Scientist: The target is a plasmid pRiA4b Orf3-like domain-containing protein from bacteria.

Target sequence: MILTLRVECVFGLHLENQCIRVIEIDEQMSLYDLHDAIQDAVGFDRDHPFAFFVANSASPFARRRWLTDAEGWDDQENYFRNTRLSDVYPLNRKHLYYLFDFGDDWTFEIRRGRRANPPEDRVRYPRVVSRTGPNPQQYPNIDGW

Starting minibinder: MKESLKEQLRRLKRLKELILEVYETDDGKIKYVVTIIGPRSKMTMTIPEKSALKLIEKMKASQ

Predicted complex (target, then binder):
């Protein structure tokens, strides 16, 4: 089944404009695939660490449940590659968050639509079906600000 | 003088601590482990070497 995810950039050190991307993705795809889809949707380089957490809000004072298998020695990338979105959802009154770059704190709030749909013939997933606002500038140009 | 947006965000970043550790496993492999400590949560996870080197660069630039 195909999920509709409203991905909103809600924080980042250099964030200036609203940024919303609506992404359709198969629920059997992984957290790693979701990371790739978000990076493509906002035009970022995949050169920094990332993580996912579940919370009521993006506030640093909200309780965050990190999606991790990090009892120390396991490869966290394997966890992200092997954890399907169907393993994460449904969430009880909480949202999924994607954190990219632990220095700049690019934080994306992910809201799941109520309906899951069968995949459409000849459609490749994931895909961006709606874009609001420009891509955020990951590495701002001083003259361009 | 007005406080810059970067200075305001840096004060908010003081609500978290980043720790990067490097370990050698029994089979001679190197693991990079990051810990994020916030007001109401703590997360520890391994990251790939490429990501760890980028994080080191970012941590040095913030000094």
């Amino acid at each position: 089944m195909i999920l509709t995810l409203r991905v909103e950039c809600v924080f980042g050190l250099h964030l200036e404009n609203q940024c919303i991307r609506v992404i359709e993705i198969d629920e059997q795809m992984s957290l790693y695939d979701l990371h790739d889809a978000i990076q493509d949707a906002v035009g970022f380089d995949r050169d920094h660490p990332f993580a996912f957490f579940v919370a009521n809000s993006a506030s640093p004072f909200a309780r965050r449940r990190w999606l991790t298998d990090a009892e120390g020695w396991d490869d966290q990338e394997n966890y992200f590659r092997n954890t399907r979105l169907s393993d994460v959802y449904p969430l009880n009154r909480k949202h999924l968050y994607y954190l990219f770059d632990f220095g700049d704190d690019w934080t994306f709030e992910i809201r799941r639509g109520r309906r899951a749909n069968p995949p459409e013939d000849r459609v490749r997933y994931p895909r961006v079906v709606s874009r609001t606002g420009p891509n955020p500038q990951q590495y701002p140009n001083i003259d361009g600000w | 003088m007005k406080e810059s947006l970067k200075e305001q965000l840096r004060r908010l970043k003081r609500l978290k601590e980043l720790i990067l550790e490097v370990y050698e496993t029994d089979d001679g492999k190197i693991k990079y482990v990051v810990t994020i400590i916030g007001p109401r949560s703590k997360m520890t996870m391994t990251i790939p070497e490429k990501s760890a080197l980028k994080l080191i660069e970012k941590m040095k630039a913030s000094q």

All structures and outcomes here are predictions, untested by experiment.

The first candidate mutates the binder's Leu15 to Phe, Ile36 to Leu and Ser51 to Leu. How does it fare?

Colleague: Those residues originally rest on the target's Phe61, Phe102 and Pro49, respectively. The candidate ranks far lower. No reliable binding arrangement emerges, so the contacts cannot say why.

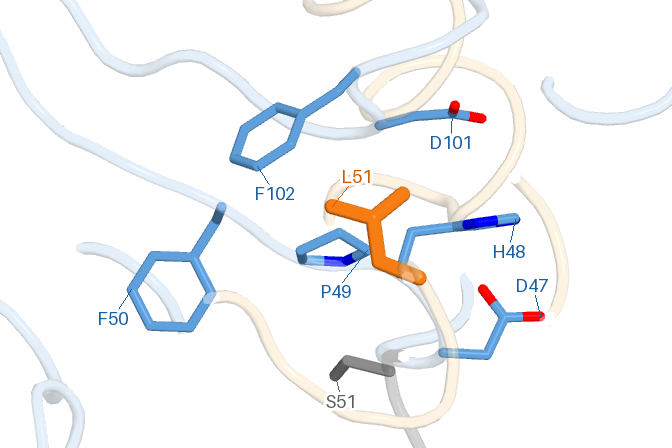
Ser51 to Leu, overlaid on the earlier pose near target Asp47, His48 and Pro49, with the old side chain gray, the new orange and the target blue. Each close-up shows one of several predicted models, with close polar atoms joined by dashes; a bond that most other predictions lack is treated as absent in the text.

Scientist: What about Pro39 to Leu, Met45 to Gly and Ser51 to Leu?

Colleague: Pro39 touches the target's Phe61, Met45 its Ala51, Gln76 and Phe102, and Ser51 its Pro49. This comes out far behind in the prediction, with no dependable placement. Glycine may leave a cavity where methionine was and loosen the strand.

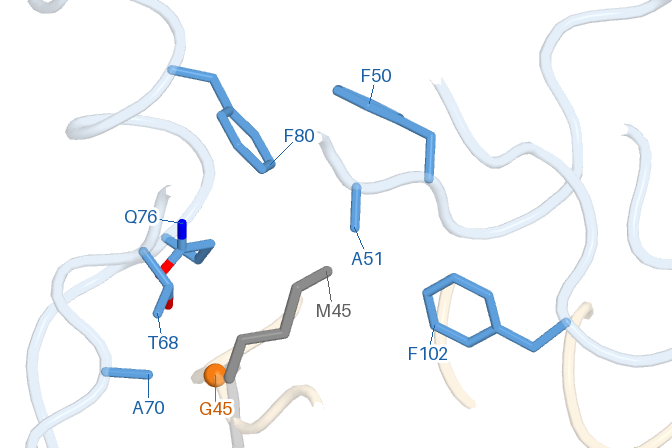
Met45 to Gly, overlaid on the earlier pose near target Ala51, Gln76 and Phe102.

Scientist: And Ile36 to Phe, Thr46 to Met and Leu55 to Glu?

Colleague: Ile36 and Leu55 lie against the target's Phe102, while Thr46 hydrogen-bonds to its backbone at Asp74 and Gln76. The candidate ranks lower, and its position is uncertain. Placing a charge beside an aromatic ring could be costly, as could losing threonine's hydroxyl.

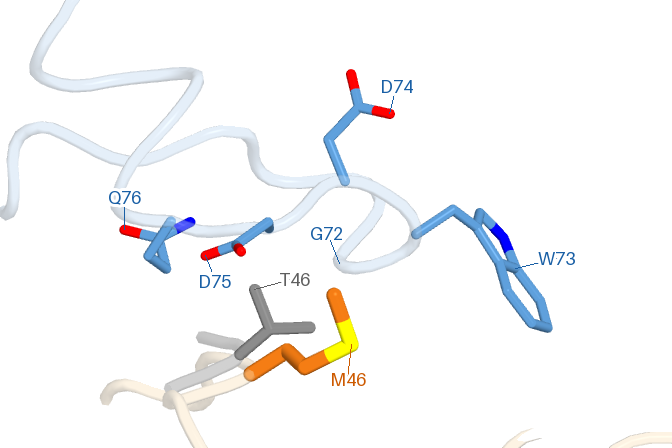
Thr46 to Met, with target residues Gly72 through Gln76.

Scientist: Next are Pro39 to Phe, Ser41 to Leu and Lys54 to Thr.

Colleague: Pro39 meets the target's Phe61, Ser41 touches its Arg64 and hydrogen-bonds to its Trp66, and Lys54 lies along its Asp47 and His48. Predicted binding is much worse, with no convincing complex. Leucine cannot make serine's hydrogen bond, and losing proline may reshape the loop.

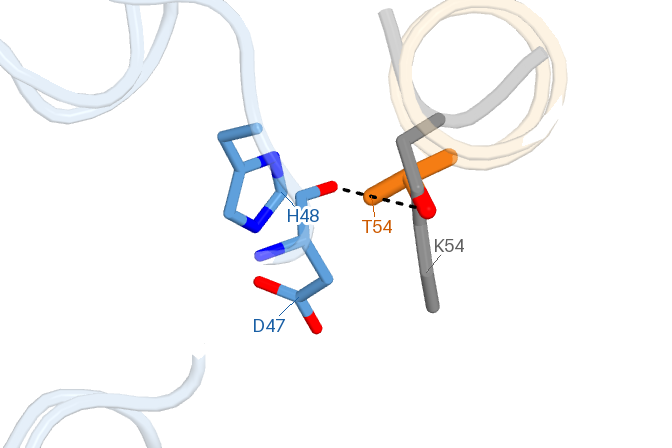
Lys54 to Thr, beside target Asp47 and His48.

Scientist: How about Gln8 to Glu, Lys16 to Met and Lys54 to Arg?

Colleague: Gln8 has no lasting contact. Lys16 hydrogen-bonds to the target's Phe102 backbone and forms a salt bridge with its Asp105, while Lys54 touches its Asp47 and His48. The ranking is essentially unchanged, so the starting design stays. Arg54 keeps lysine's partners, Glu8 stays free, and Met16 shifts to the target's Pro60. New nonpolar contacts, including binder Leu12 on target Phe61, may offset the lost salt bridge.

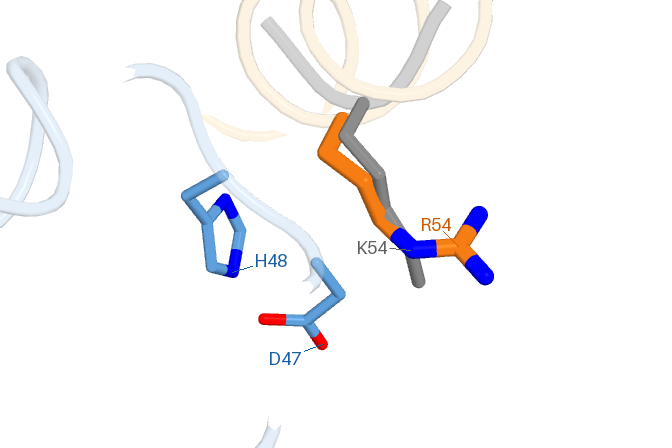
Lys54 to Arg, beside target Asp47 and His48.

Scientist: What happens with Leu12 to Asn, Thr46 to Val and Ser51 to Leu?

Colleague: Leu12 has no regular partner, Thr46 bonds to the target's backbone, and Ser51 touches its Pro49. This one ranks far lower and finds no trustworthy pose. Valine has threonine's shape without its hydroxyl, which may matter here.

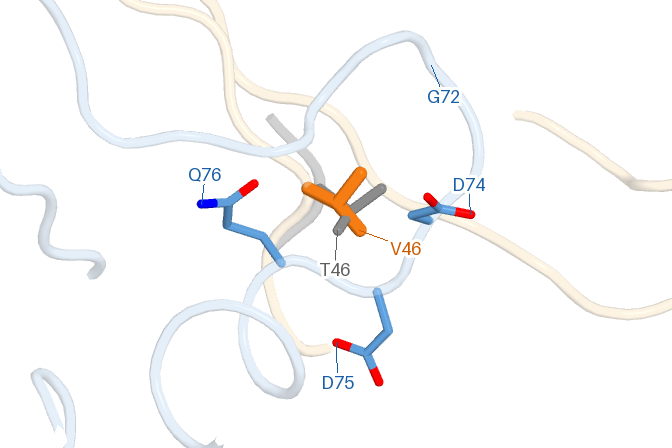
Thr46 to Val, overlaid on the earlier pose near target Asp74, Asp75 and Gln76.

Scientist: And Ile36 to Leu, Gly38 to Glu and Ser51 to Leu?

Colleague: Ile36 sits on the target's Phe102 and Ser51 on its Pro49, while Gly38 makes no consistent contact. The candidate comes out ahead in the prediction and becomes the best design so far. Leu36 meets the target's Trp66, Glu38 forms a salt bridge with its Arg64, and Leu51 covers its Asp47, His48 and Pro49. Both leucines were in the first candidate, so their value seems to depend on the accompanying mutations, perhaps on that new charge pair.

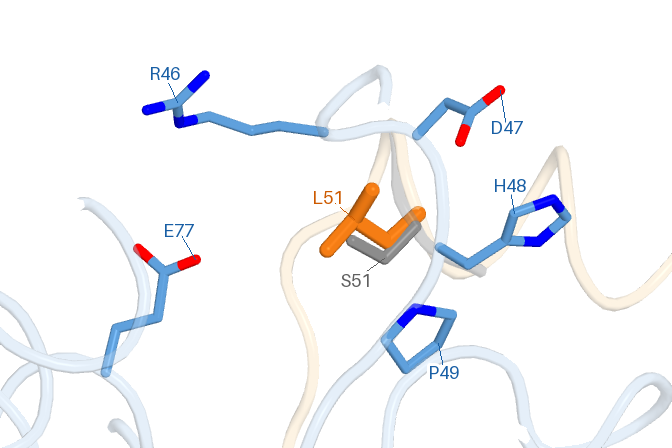
Ser51 to Leu, with target Asp47, His48 and Pro49.

Scientist: From there, what do Arg11 to Glu, Leu12 to Ile and Arg40 to Ser do?

Colleague: Arg11 now touches the target's Phe61, Leu12 its Pro60 and Phe61, and Arg40 its similarly charged Arg63. The result ranks lower. Ser40 hydrogen-bonds to the Phe61 backbone, but Glu11 and Ile12 both lose that residue's contact. Reduced packing may outweigh relief from charge repulsion.

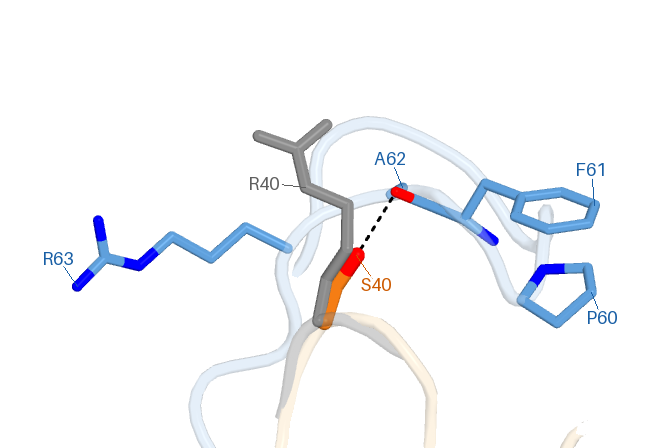
Arg40 to Ser, with target Phe61 and Arg63.

Scientist: Take Leu5 to Phe, Lys13 to Ser and Leu51 to Ala.

Colleague: Leu5 only grazes the target's Val10 and Phe11, and Lys13 its Gly103 and Asp105, while Leu51 covers its Asp47 through Pro49. This is predicted to bind worse. Phe5 and Ser13 hold no contacts, and Ala51 no longer reaches Asp47. Binder Lys54 gains a salt bridge there, apparently too little to compensate.

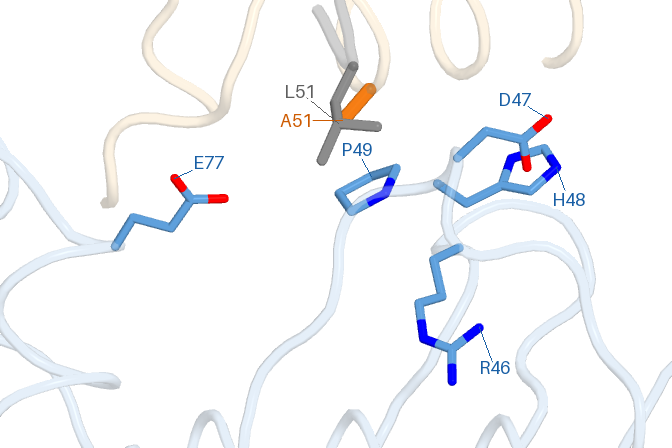
Leu51 to Ala, with target Asp47, His48 and Pro49.

Scientist: What of Leu36 to Glu, Arg40 to Asp and Lys58 to Leu?

Colleague: Leu36 rests on the target's Trp66, Arg40 adjoins its Arg63, and Lys58 forms salt bridges with its Asp101 and Asp104. The candidate falls far behind in the prediction, without a credible pose. It puts charge into a nonpolar contact and removes charge from an acidic patch, and either could hurt.

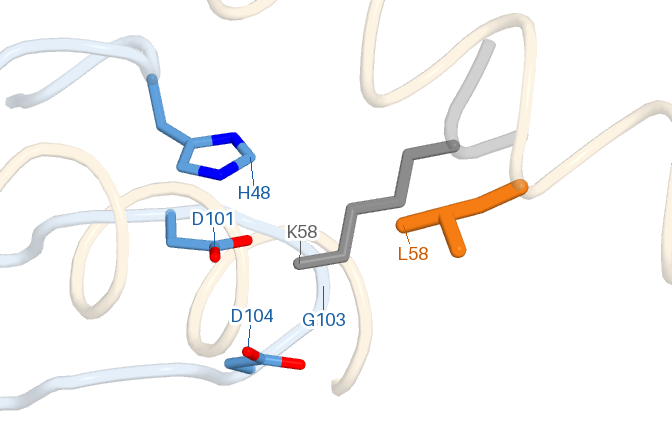
Lys58 to Leu, overlaid on the earlier pose near target Asp101 and Asp104.

Scientist: And Leu15 to Phe, Ile47 to Val and Leu51 to Gly?

Colleague: Leu15 contacts the target's Phe61, Ile47 its Pro49, and Leu51 its Asp47 through Pro49. It ranks lower. Phe15 and Val47 keep their partners, but Gly51 hardly reaches the target. As with alanine, lost coverage is a plausible cause, and glycine also tends to destabilize helices like this one.

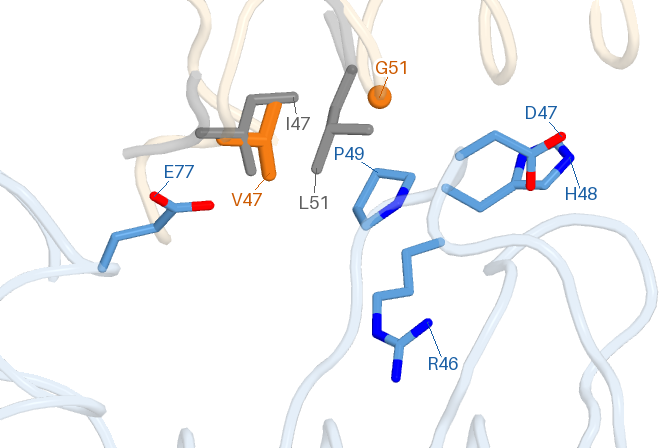
Leu51 to Gly and Ile47 to Val, with target Asp47, His48 and Pro49.

Scientist: How do Arg11 to Ala, Glu38 to Arg and Lys54 to Ala compare?

Colleague: Arg11 leans on the target's Phe61, Glu38 pairs with its Arg64, and Lys54 touches its Asp47 and His48. Binding is predicted to be much worse, and the placement is unresolved. Arg38 would likely repel Arg64, while both alanines remove reach.

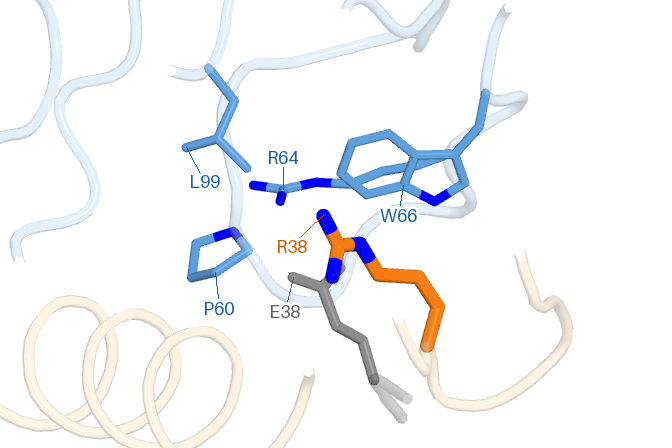
Glu38 to Arg, overlaid on the earlier pose near target Arg64 and Trp66.

Scientist: Then Arg11 to Trp, Glu38 to Asp and Thr46 to Pro?

Colleague: Arg11 touches the target's Phe61, Glu38 its Arg64, and Thr46 its Asp74 and Gln76 backbone. This ranks far lower, with no reliable complex. Proline lacks both the hydroxyl and a backbone NH, so it could disrupt the strand's hydrogen bonds. Aspartate may also be too short for Arg64.

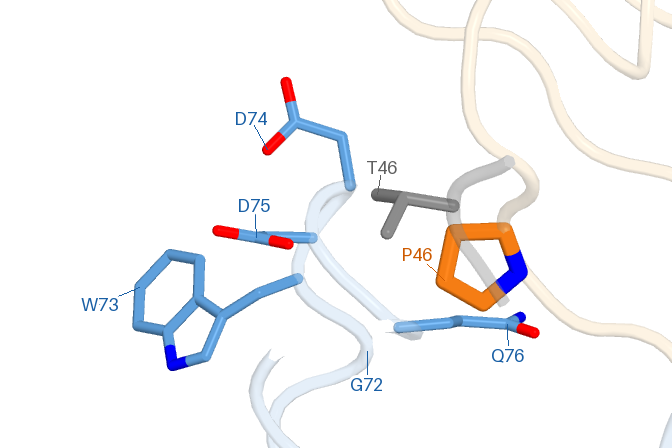
Thr46 to Pro, with target residues Gly72 through Gln76.

Scientist: What about Gln8 to Thr, Thr46 to Val and Lys54 to Arg?

Colleague: Gln8 brushes the target's Ser59 through Phe61, Thr46 bonds to its backbone, and Lys54 meets its Asp47 and His48. The prediction puts this far behind, with the binder's location unclear. Arg54 was tolerated in an earlier combination, so suspicion falls more on Val46, though Thr8 is not excluded.

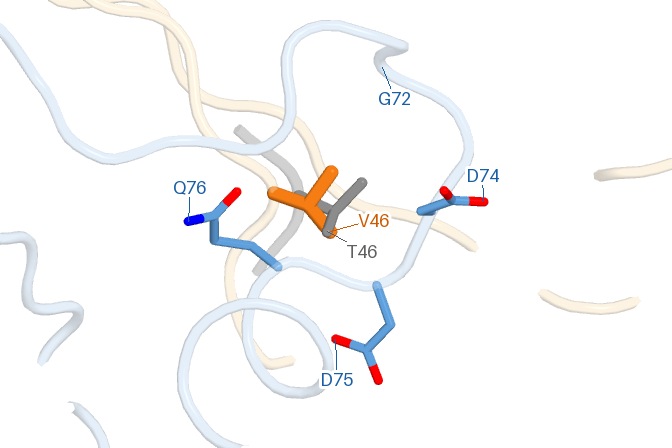
Thr46 to Val, overlaid on the earlier pose near target Asp74, Asp75 and Gln76.

Scientist: And Arg11 to Trp, Lys16 to Met and Glu17 to Thr?

Colleague: Arg11 touches the target's Phe61, Lys16 bonds to its Phe102 backbone and Asp105, and Glu17 has no stable partner. The candidate ranks higher and is now the best design so far. Trp11 settles against the target's Gly103, Met16 makes only glancing contact, and Thr17 stays free. Binder Lys13 takes over the Phe102 hydrogen bond, and Leu36 also reaches Phe102. Glycine leaves backbone exposed, which may suit a flat ring, but no single mutation can claim the gain.

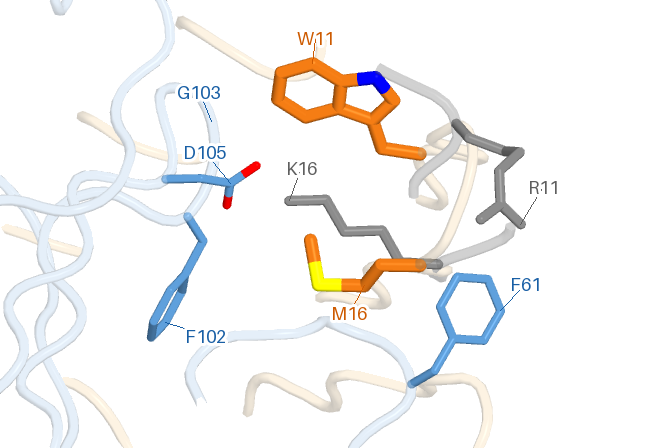
Lys16 to Met and Arg11 to Trp, with target Phe102, Gly103 and Asp105.

Scientist: Next come Leu15 to Phe, Leu18 to Ile and Arg40 to Asn.

Colleague: Leu15 lies on the target's Pro60 and Phe61, Leu18 on its Phe102, and Arg40 along its Phe61 through Arg63. This is predicted to bind better, and all three carry forward. Phe15 and Ile18 keep those contacts, and Asn40 hydrogen-bonds to the Phe61 backbone. Binder Glu38 gains a hydrogen bond to target Trp66 as Ser41 loses one. Removing repulsion from Arg63 may help, but Ser40 did likewise in a lower-ranked candidate, so the combination seems to matter.

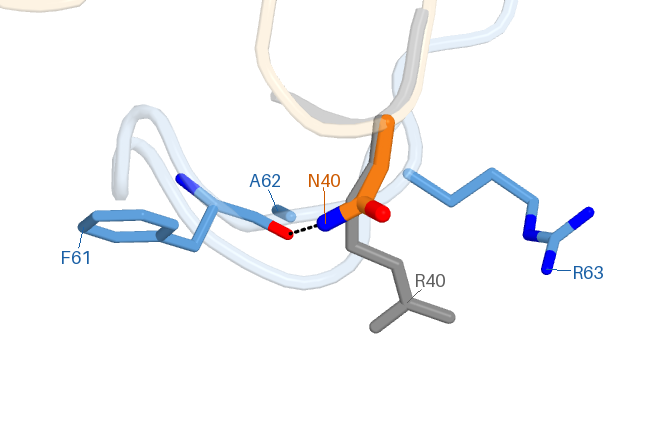
Arg40 to Asn, with target Phe61, Ala62 and Arg63.

Scientist: How about Phe15 to Asn, Met45 to Gln and Thr46 to Val?

Colleague: Phe15 covers the target's Pro60 and Phe61, and Met45 its Ala51, Gln76 and Phe102. Thr46 now hydrogen-bonds to its Gly72, Trp73 and Gln76 backbone. The candidate ranks far lower. Asn15 loses contact, and Gln45 bonds to the target's Phe50 backbone but leaves Ala51 and Phe102. Val46 keeps the backbone-to-backbone bond with Gln76 and loses the others. The likely cost is losing both nonpolar packing and the hydroxyl's bonds.

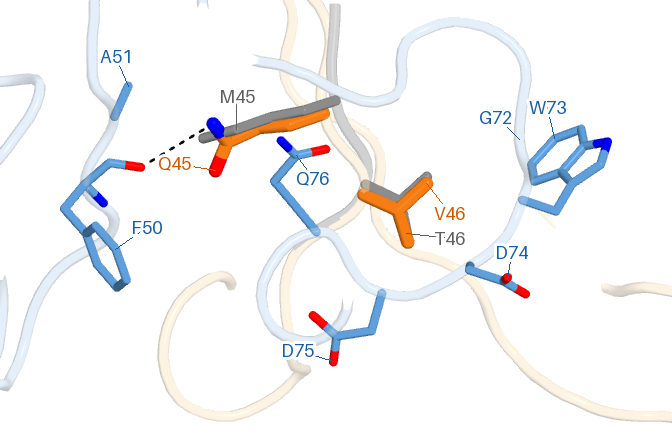
Thr46 to Val and Met45 to Gln, with target Phe50, Ala51 and Gly72 through Gln76.

Scientist: And Tyr23 to Met, Leu51 to Phe and Leu55 to Ile?

Colleague: Tyr23 rests against the target's Trp73, Leu51 on its Asp47 through Pro49, and Leu55 on its Pro49 and Phe102. It comes out behind in the prediction. Met23 loses Trp73, Ile55 loses Phe102, and Phe51 gains no partners. Binder Ile47 and Pro48 also lose contacts, suggesting a disturbed fit nearby.

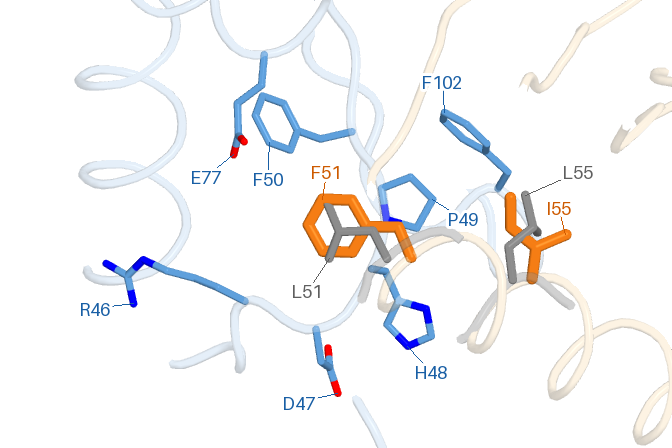
Leu51 to Phe and Leu55 to Ile, with target Asp47, His48, Pro49 and Phe102.

Scientist: Which design is best overall?

Colleague: The one carrying Trp11, Phe15, Met16, Thr17, Ile18, Leu36, Glu38, Asn40 and Leu51. It ranks far above the start, with a confidently predicted interface.

Final sequence: MKESLKEQLRWLKRFMTIILEVYETDDGKIKYVVTLIEPNSKMTMTIPEKLALKLIEKMKASQ

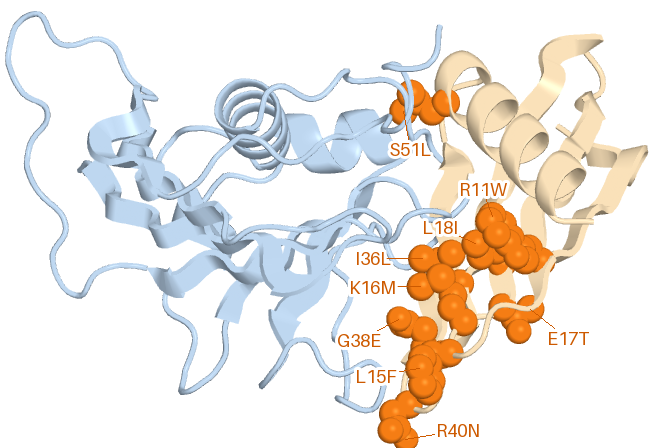
The final complex, with the target pale blue, the binder pale orange and mutated side chains as orange spheres.

Scientist: What does this target want from a binder?

Colleague: The predictions favor nonpolar side chains around the target's Phe102, supplied by binder Ile18, Val34, Leu36, Met45 and Leu55. Binder Phe15 and Pro39 cover target Pro60 and Phe61, Tyr23 meets target Trp73, Trp11 lies on target Gly103, and Leu51 spans target Asp47 through Pro49.

The favored polar groups have specific partners. Binder Thr46 bonds to the target's backbone, and every candidate replacing it ranks lower. Glu38 pairs with target Arg64, Lys58 with target Asp101 and Asp104, and Lys13 with target Asp105, while neutral Asn40 bonds to the target's Phe61 backbone.

The predictions argue against losing the hydroxyl at binder position 46, shrinking Leu51, reversing Glu38's charge, removing Lys58's charge, or putting polar side chains at 15, 36, 45 and 55. Because mutations always come in groups, each preference remains an inference.